Side-chain changes in a nanobody against an archaeal CpXC domain-containing protein

The starting design is a 121-residue nanobody (VHH), modelled against a helix and the following loop of a CpXC domain-containing protein from Archaea. All structures and binding effects described here are computed, and none rests on an experimental measurement. Numbering is sequential along each chain.

Target sequence: MSKSDKITMECPECKAAQEMIVWQEINIGTDPELKEALFNWQINIFTCNACGLKAQLPAALLYHDPGRRFCVQYYPADILGNEEFYTLFDSKGELIDKTGLSGCEEYGREPHKVFDMAEMLRYIVFREVAFEKRS

Starting design: QVQLVESGGGLVQAGGSLRLSCAASGFTGRPYIIYWYRQAPGKEREWVAAIDDVDGYARYADSVKGRFTISRDNAKNTVYLQMNSLKPEDTAVYYCNVKLLRGGLVDKSYWGQGTQVTVSA

Co-folded model of the target and the binder:
């Protein structure tokens, strides 16, 4: 259920090449350890083995919690200035493609959109607490 | 196999009109968006217009809004770009592009070979 790619990336500071894993989707039902990695700022964070530079990759990330039945989609904020990005949405700001949302469609709404990784983390905490108070 | 064939490019005087066609085939039946892009010499490729397969909603870059119209003929599997009030700045190779969607995101992207549009002063 989680989806990732291995890439070779050149450090923007020192130009040393290294491999890293870039995640497009994390599902904490099948891969619960990825939640801890996300909250420790390890998901899609480039750390240069040569010079120690730490940088967040400009990569979208879907977080899926099937146990609590919610999804949150992170987009890098720079994408808001890309006119092409808006072609994916209708005039109400909803996705044109409402199918195949990695199982998120079962919850009766689109993944919650955030444009800041810290907001992704805050939203996850909010949904977990809200879920626990109803049980 | 996805195939895209552009046609309709040519030489036209400023203020004139051209209609570009993109014959598109080989789709899997998934939701998709058909785009027109253009690339002028020495410049990066830029988005021009888009029309989706879901609700048929047309979208335009600010630089062409009001002058260009994208439309679709589903019976012919063809997308058109009607270009009116052409300016020398519209001179470029125009490309048809199809992006197949999955999970609300672009999954696969296919490009045509392009058609030249030249607008003389």

On the target helix, binder I33, Y35, W47, A50 and R59 gather around T87. Binder Y37 hydrogen-bonds to target E84, with which K99 forms a salt bridge, while binder D62 lies near the like-charged target E83. Along the loop, binder I33, D52 and V54 rest on target I96. Binder P31 and L101 lie against target D97, which also accepts hydrogen bonds from the CDR3 backbone. Each candidate is made from, and compared with, the best design so far, called the working design.

1. The first candidate is I33→F/K99→I/L101→R. In CDR1, I33 contacts target T87, L88 and I96; in CDR3, K99 pairs with target E84 and L101 lies against D97. The combination is expected to reduce affinity and is set aside. No reliable binding arrangement emerges. Losing the salt bridge or crowding the helix with phenylalanine could be responsible, but the changes cannot be judged separately.

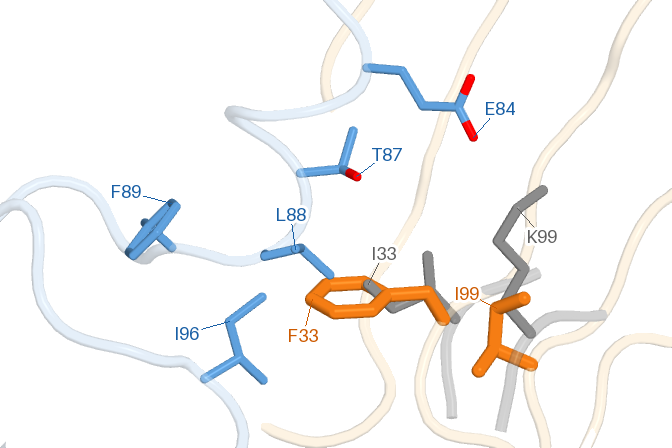
I33→F/K99→I overlaid on the earlier pose near target E84, T87, L88 and I96, with old side chains gray, new ones orange and target residues blue. Here and below, any dashes link polar atoms that lie close in one sampled model; the discussion ignores those that don't recur across predictions.

2. G103→Y adds an aromatic ring at a CDR3 position whose backbone hydrogen-bonds to target D97. This is computed to be unfavorable, and glycine stays. The variant has no dependable pose. Glycine permits backbone angles that other residues resist, and the loop may need that freedom to reach the carboxylate.

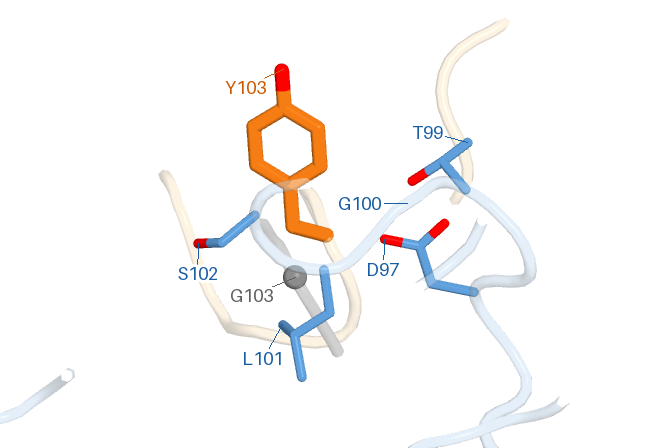
G103→Y beside target D97 and T99 through S102.

3. I34→T/G56→S alters a CDR1 and a CDR2 residue, neither in steady contact with the target. The pair is expected to reduce affinity and is dropped. Its placement is uncertain, and the contacts offer no explanation. Position 34 usually points into a nanobody's core, so a smaller, polar residue might weaken the support beneath CDR1.

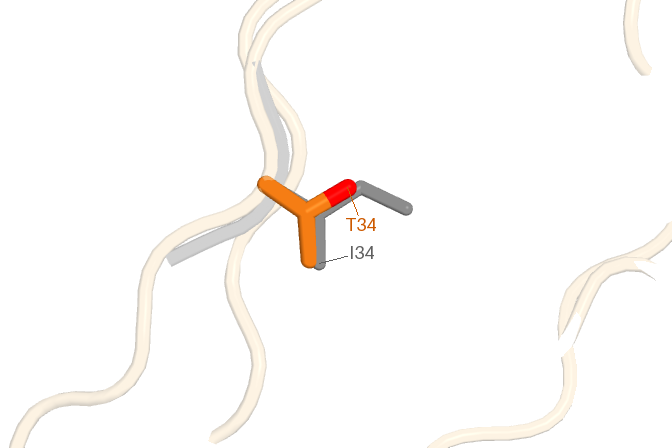
I34→T overlaid on the earlier pose, with no target residue close enough to draw.

4. G56→S/Y57→H changes neighboring CDR2 residues that have no persistent partner on the target. The result is computed to be unfavorable, leaving the starting design in place. The complex is poorly defined. An effect on loop shape is conceivable, but serine has not been tried alone, so neither change can be singled out.

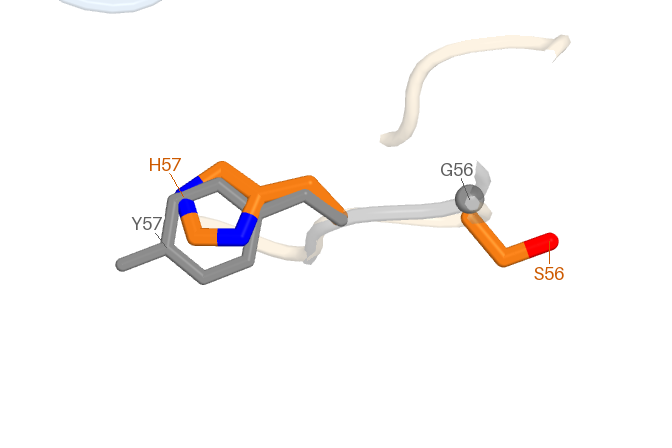
G56→S/Y57→H overlaid on the earlier pose, with no target residue within drawing range.

5. D55→N neutralizes a CDR2 aspartate that only grazes target D90. Reduced affinity is expected, and the change is not kept. The nanobody is no longer placed with confidence. Removing a negative charge near another would ordinarily seem helpful, so the contacts do not account for this result; the carboxylate may help organize CDR2.

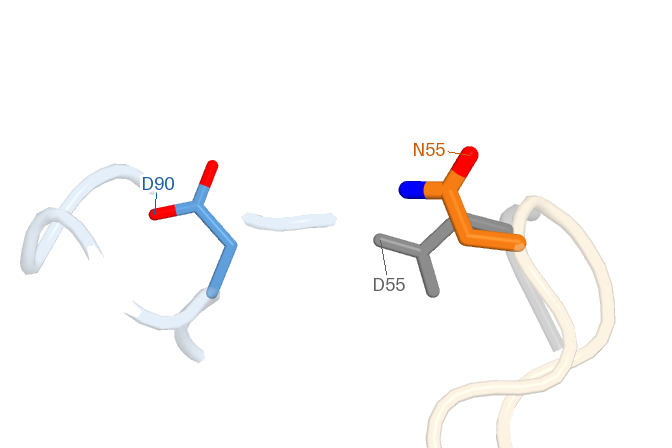
D55→N overlaid on the earlier pose beside target D90.

6. L101→I/G103→K modifies CDR3 where the leucine side chain and glycine backbone meet target D97. This candidate is computed to be unfavorable and is discarded. It yields no trustworthy pose, although lysine could in principle pair with the aspartate. As in candidate 2, the loss of glycine may matter, though branching next to the backbone at 101 could also contribute.

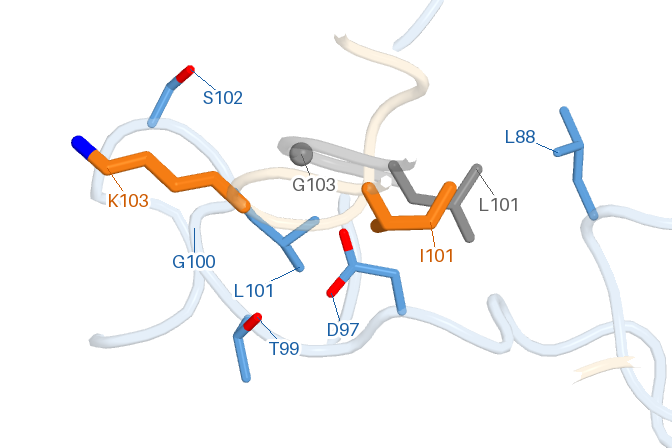
L101→I/G103→K overlaid on the earlier pose near target L88, D97 and T99 through S102.

7. D52→N replaces a CDR2 carboxylate resting on target I96 with an amide. The change is expected to enhance affinity, and this candidate becomes the working design. N52 keeps the I96 contact, while binder R59 gains packing against target Y86 and a hydrogen bond to the D90 backbone. A neutral group of the same size probably costs less to shield from water beside a hydrophobic side chain.

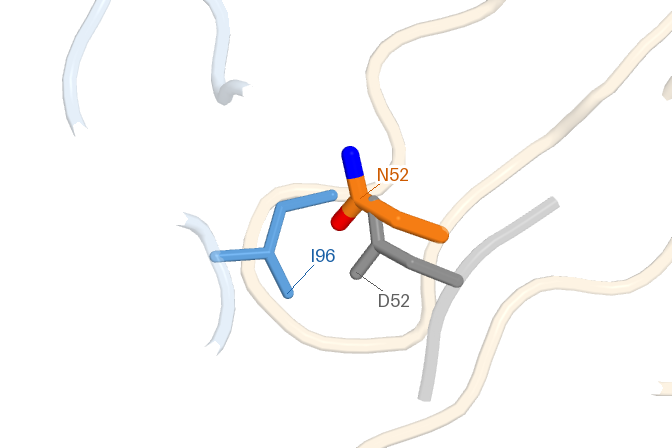
D52→N beside target I96.

8. N52→D/D55→E/R102→Q restores the charge against target I96, lengthens the acid near target D90, and replaces a CDR3 arginine whose backbone bonds to target D97. The set is computed to be strongly unfavorable and is not retained. No convincing pose remains. Undoing the previous gain likely contributes, and losing a positive charge near an acidic surface may add to the cost.

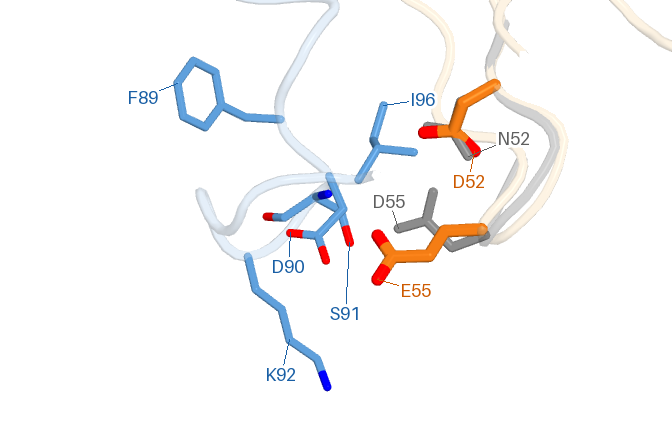
N52→D/D55→E overlaid on the earlier pose near target F89 through K92 and I96.

9. Y35→I/D55→W/G104→L involves all three CDRs. Y35 packs against and hydrogen-bonds to target T87, D55 sits near D90, and the G104 backbone bonds to D97. Together the changes are expected to reduce affinity sharply, and none is adopted. The binding geometry is unresolved. Isoleucine lacks tyrosine's ring and hydroxyl, and leucine may strain the CDR3 turn, but their shares are unknown.

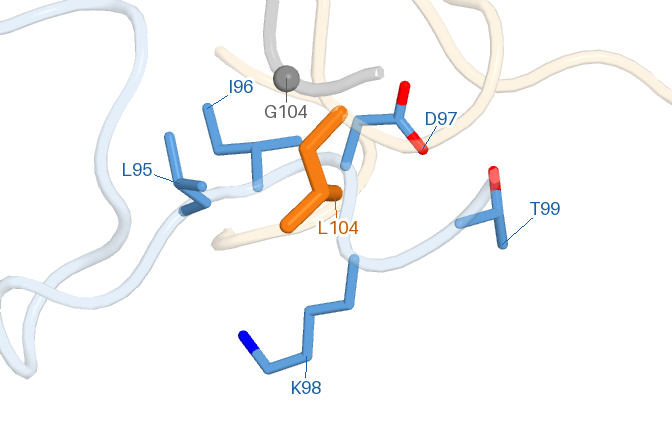
G104→L overlaid on the earlier pose near target L95 through T99.

10. N52→I/R59→W puts hydrophobic residues into CDR2. N52 touches target I96, while R59 lies along Y86 and T87 and hydrogen-bonds to the backbone of Y86, F89 and D90. The outcome is computed to be highly unfavorable, so both residues stay. The variant cannot be positioned reliably. Arginine can donate to several carbonyls at a helix end, a role tryptophan is unlikely to reproduce.

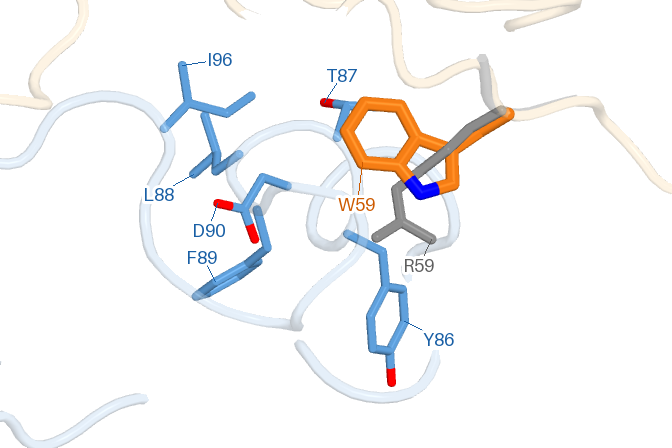
R59→W overlaid on the earlier pose near target Y86 through D90 and I96.

11. D55→K reverses the binder charge closest to target D90. A large reduction in affinity is expected, and aspartate is retained. There is no well-defined pose in which to identify a salt bridge. Since asparagine also fares poorly here, aspartate's particular shape and hydrogen bonding may matter more than its apparent repulsion from D90.

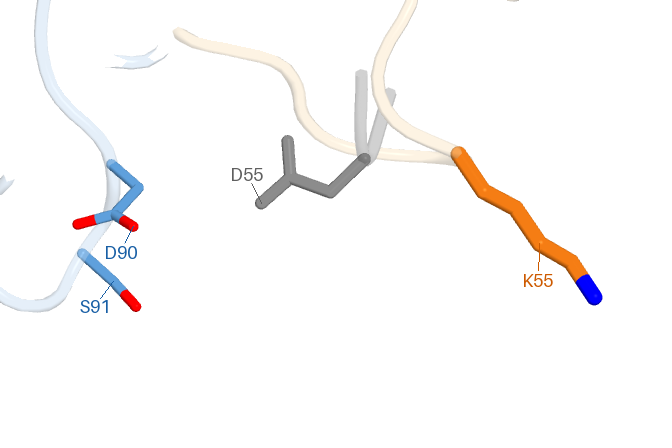
D55→K beside target D90 and S91.

12. D53→V/D55→R/R59→D redistributes charge across CDR2. D53 has no steady target contact, D55 neighbors target D90, and R59 bonds to the backbone around the helix end. This is computed to be unfavorable, and the working design is unchanged. The predicted placement is again unreliable. Aspartate at 59 cannot donate to carbonyls, a plausible cost alongside the replacement of D55.

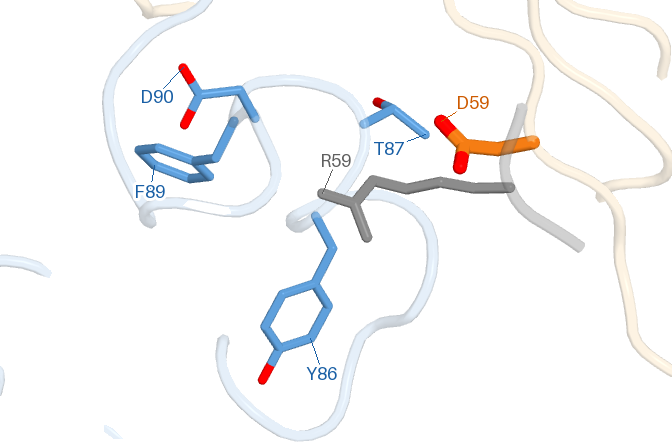
R59→D near target Y86, T87, F89 and D90.

13. I33→S/Y35→F changes CDR1 where I33 contacts target T87 and L88, and Y35 packs against and hydrogen-bonds to T87. The pair is expected to enhance affinity and is carried forward. S33 hydrogen-bonds to T87, including its backbone, while F35 lies against E84 and T87. Binder R59 gains a salt bridge and a backbone hydrogen bond with target E83, and K99 packs against E84. Binder Y37 loses its bond to E84, and W47 and A50 lose contact with T87. The smaller residues may let the helix settle differently, with serine replacing the bond that tyrosine supplied.

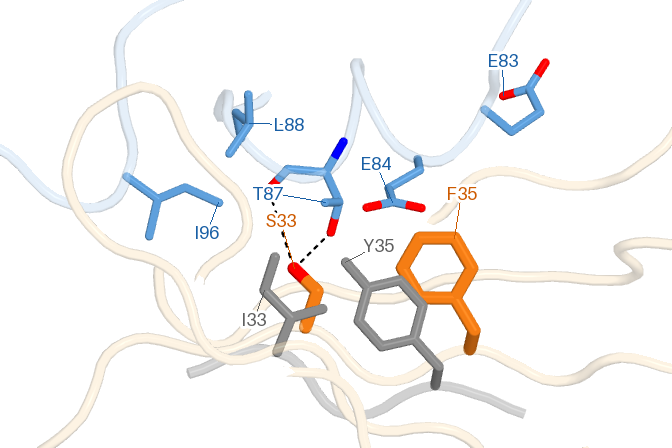
I33→S/Y35→F near target E83, E84, T87, L88 and I96.

14. N52→W/L101→F/V106→I enlarges three contacting side chains. N52 meets target I96, L101 now touches T87, L88 and I96, and V106 in CDR3 rests on E84. The combination is computed to be strongly unfavorable and is abandoned. No credible arrangement is obtained. Overfilling is a reasonable inference, since both new aromatic groups would compete for space around I96.

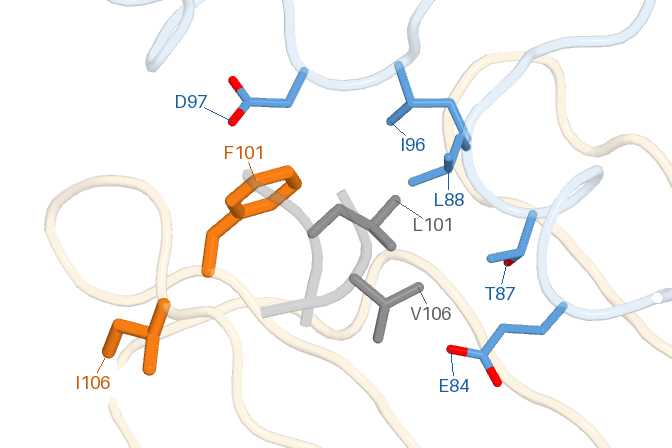
L101→F/V106→I overlaid on the earlier pose near target E84, T87, L88, I96 and D97.

15. P31→T/L105→V replaces a CDR1 proline lying against target D97 and a CDR3 leucine that just brushes L88. Enhanced affinity is expected, and both changes enter the working design. T31 contacts I96 as well as D97, while V105 remains marginal. Binder R102 gains a salt bridge with target E25 and packing against target G100. Removing proline may let CDR1 fit the target loop more closely, although valine could contribute by reshaping CDR3.

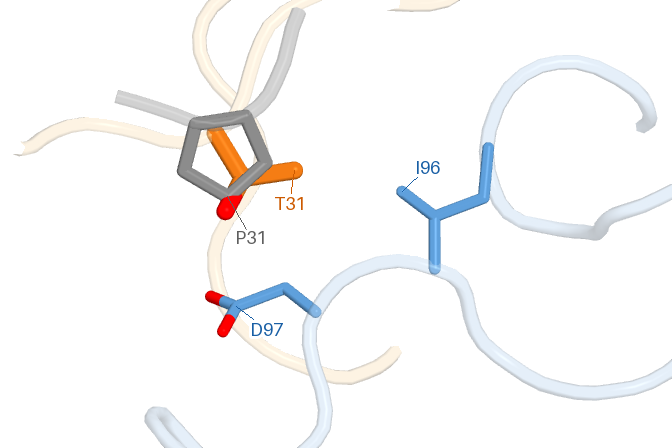
P31→T beside target I96 and D97.

16. S33→V/F35→Y/G56→D revisits the serine bonded to target T87 and the phenylalanine against E84 and T87, and adds an acid at a noncontacting CDR2 position. The set is computed to be favorable and is kept. V33 packs against T87, Y35 again hydrogen-bonds to it, and D56 makes no steady contact. Binder T31 gains a hydrogen bond to target D97, and Y37 recovers its bond and packing with E84. The R59 interactions with E83 and the K99 packing on E84 are lost. Valine with tyrosine may combine compact packing with a polar partner for T87, but no change is isolated.

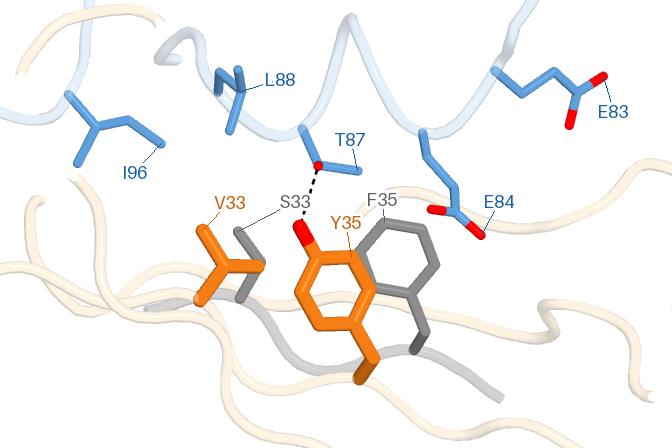
S33→V/F35→Y near target E83, E84, T87, L88 and I96.

Candidate 16 is the best design overall, with a confidently modelled interface and much greater expected affinity than the start. Its net changes are P31→T/I33→V/D52→N/G56→D/L105→V.

Final design: QVQLVESGGGLVQAGGSLRLSCAASGFTGRTYVIYWYRQAPGKEREWVAAINDVDDYARYADSVKGRFTISRDNAKNTVYLQMNSLKPEDTAVYYCNVKLLRGGVVDKSYWGQGTQVTVSA

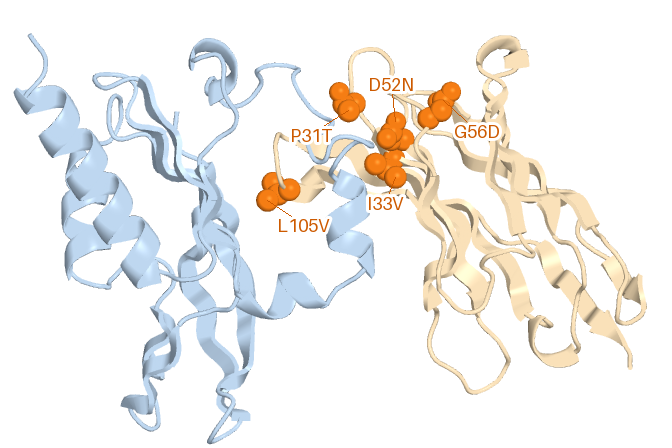
The final complex, with the target pale blue, the binder pale orange and side chains differing from the start as orange spheres.

On the target helix, the predictions favor surrounding T87 with a compact residue at binder 33, an aromatic ring at 35, and a hydroxyl from one of them. Binder Y37 supplies a hydrogen bond to target E84, W47 covers E83 and E84, and arginine at 59 suits the backbone at the helix end.

Along the target loop, they favor modest, uncharged side chains around I96, namely binder T31, N52, V54 and L101. Target D97 is served by hydrogen bonds from T31 and the backbone of a glycine-rich CDR3 turn, whose R102 reaches target E25. Aspartate remains preferred at binder 55, where it finally hydrogen-bonds to target S91 despite the nearby D90.

The predictions argue against a negative charge at binder 52, replacing G103, and neutralizing or reversing D55. Bulky additions around target T87 and I96 and the removal of binder R59 also look best avoided, although that evidence comes only from combined changes.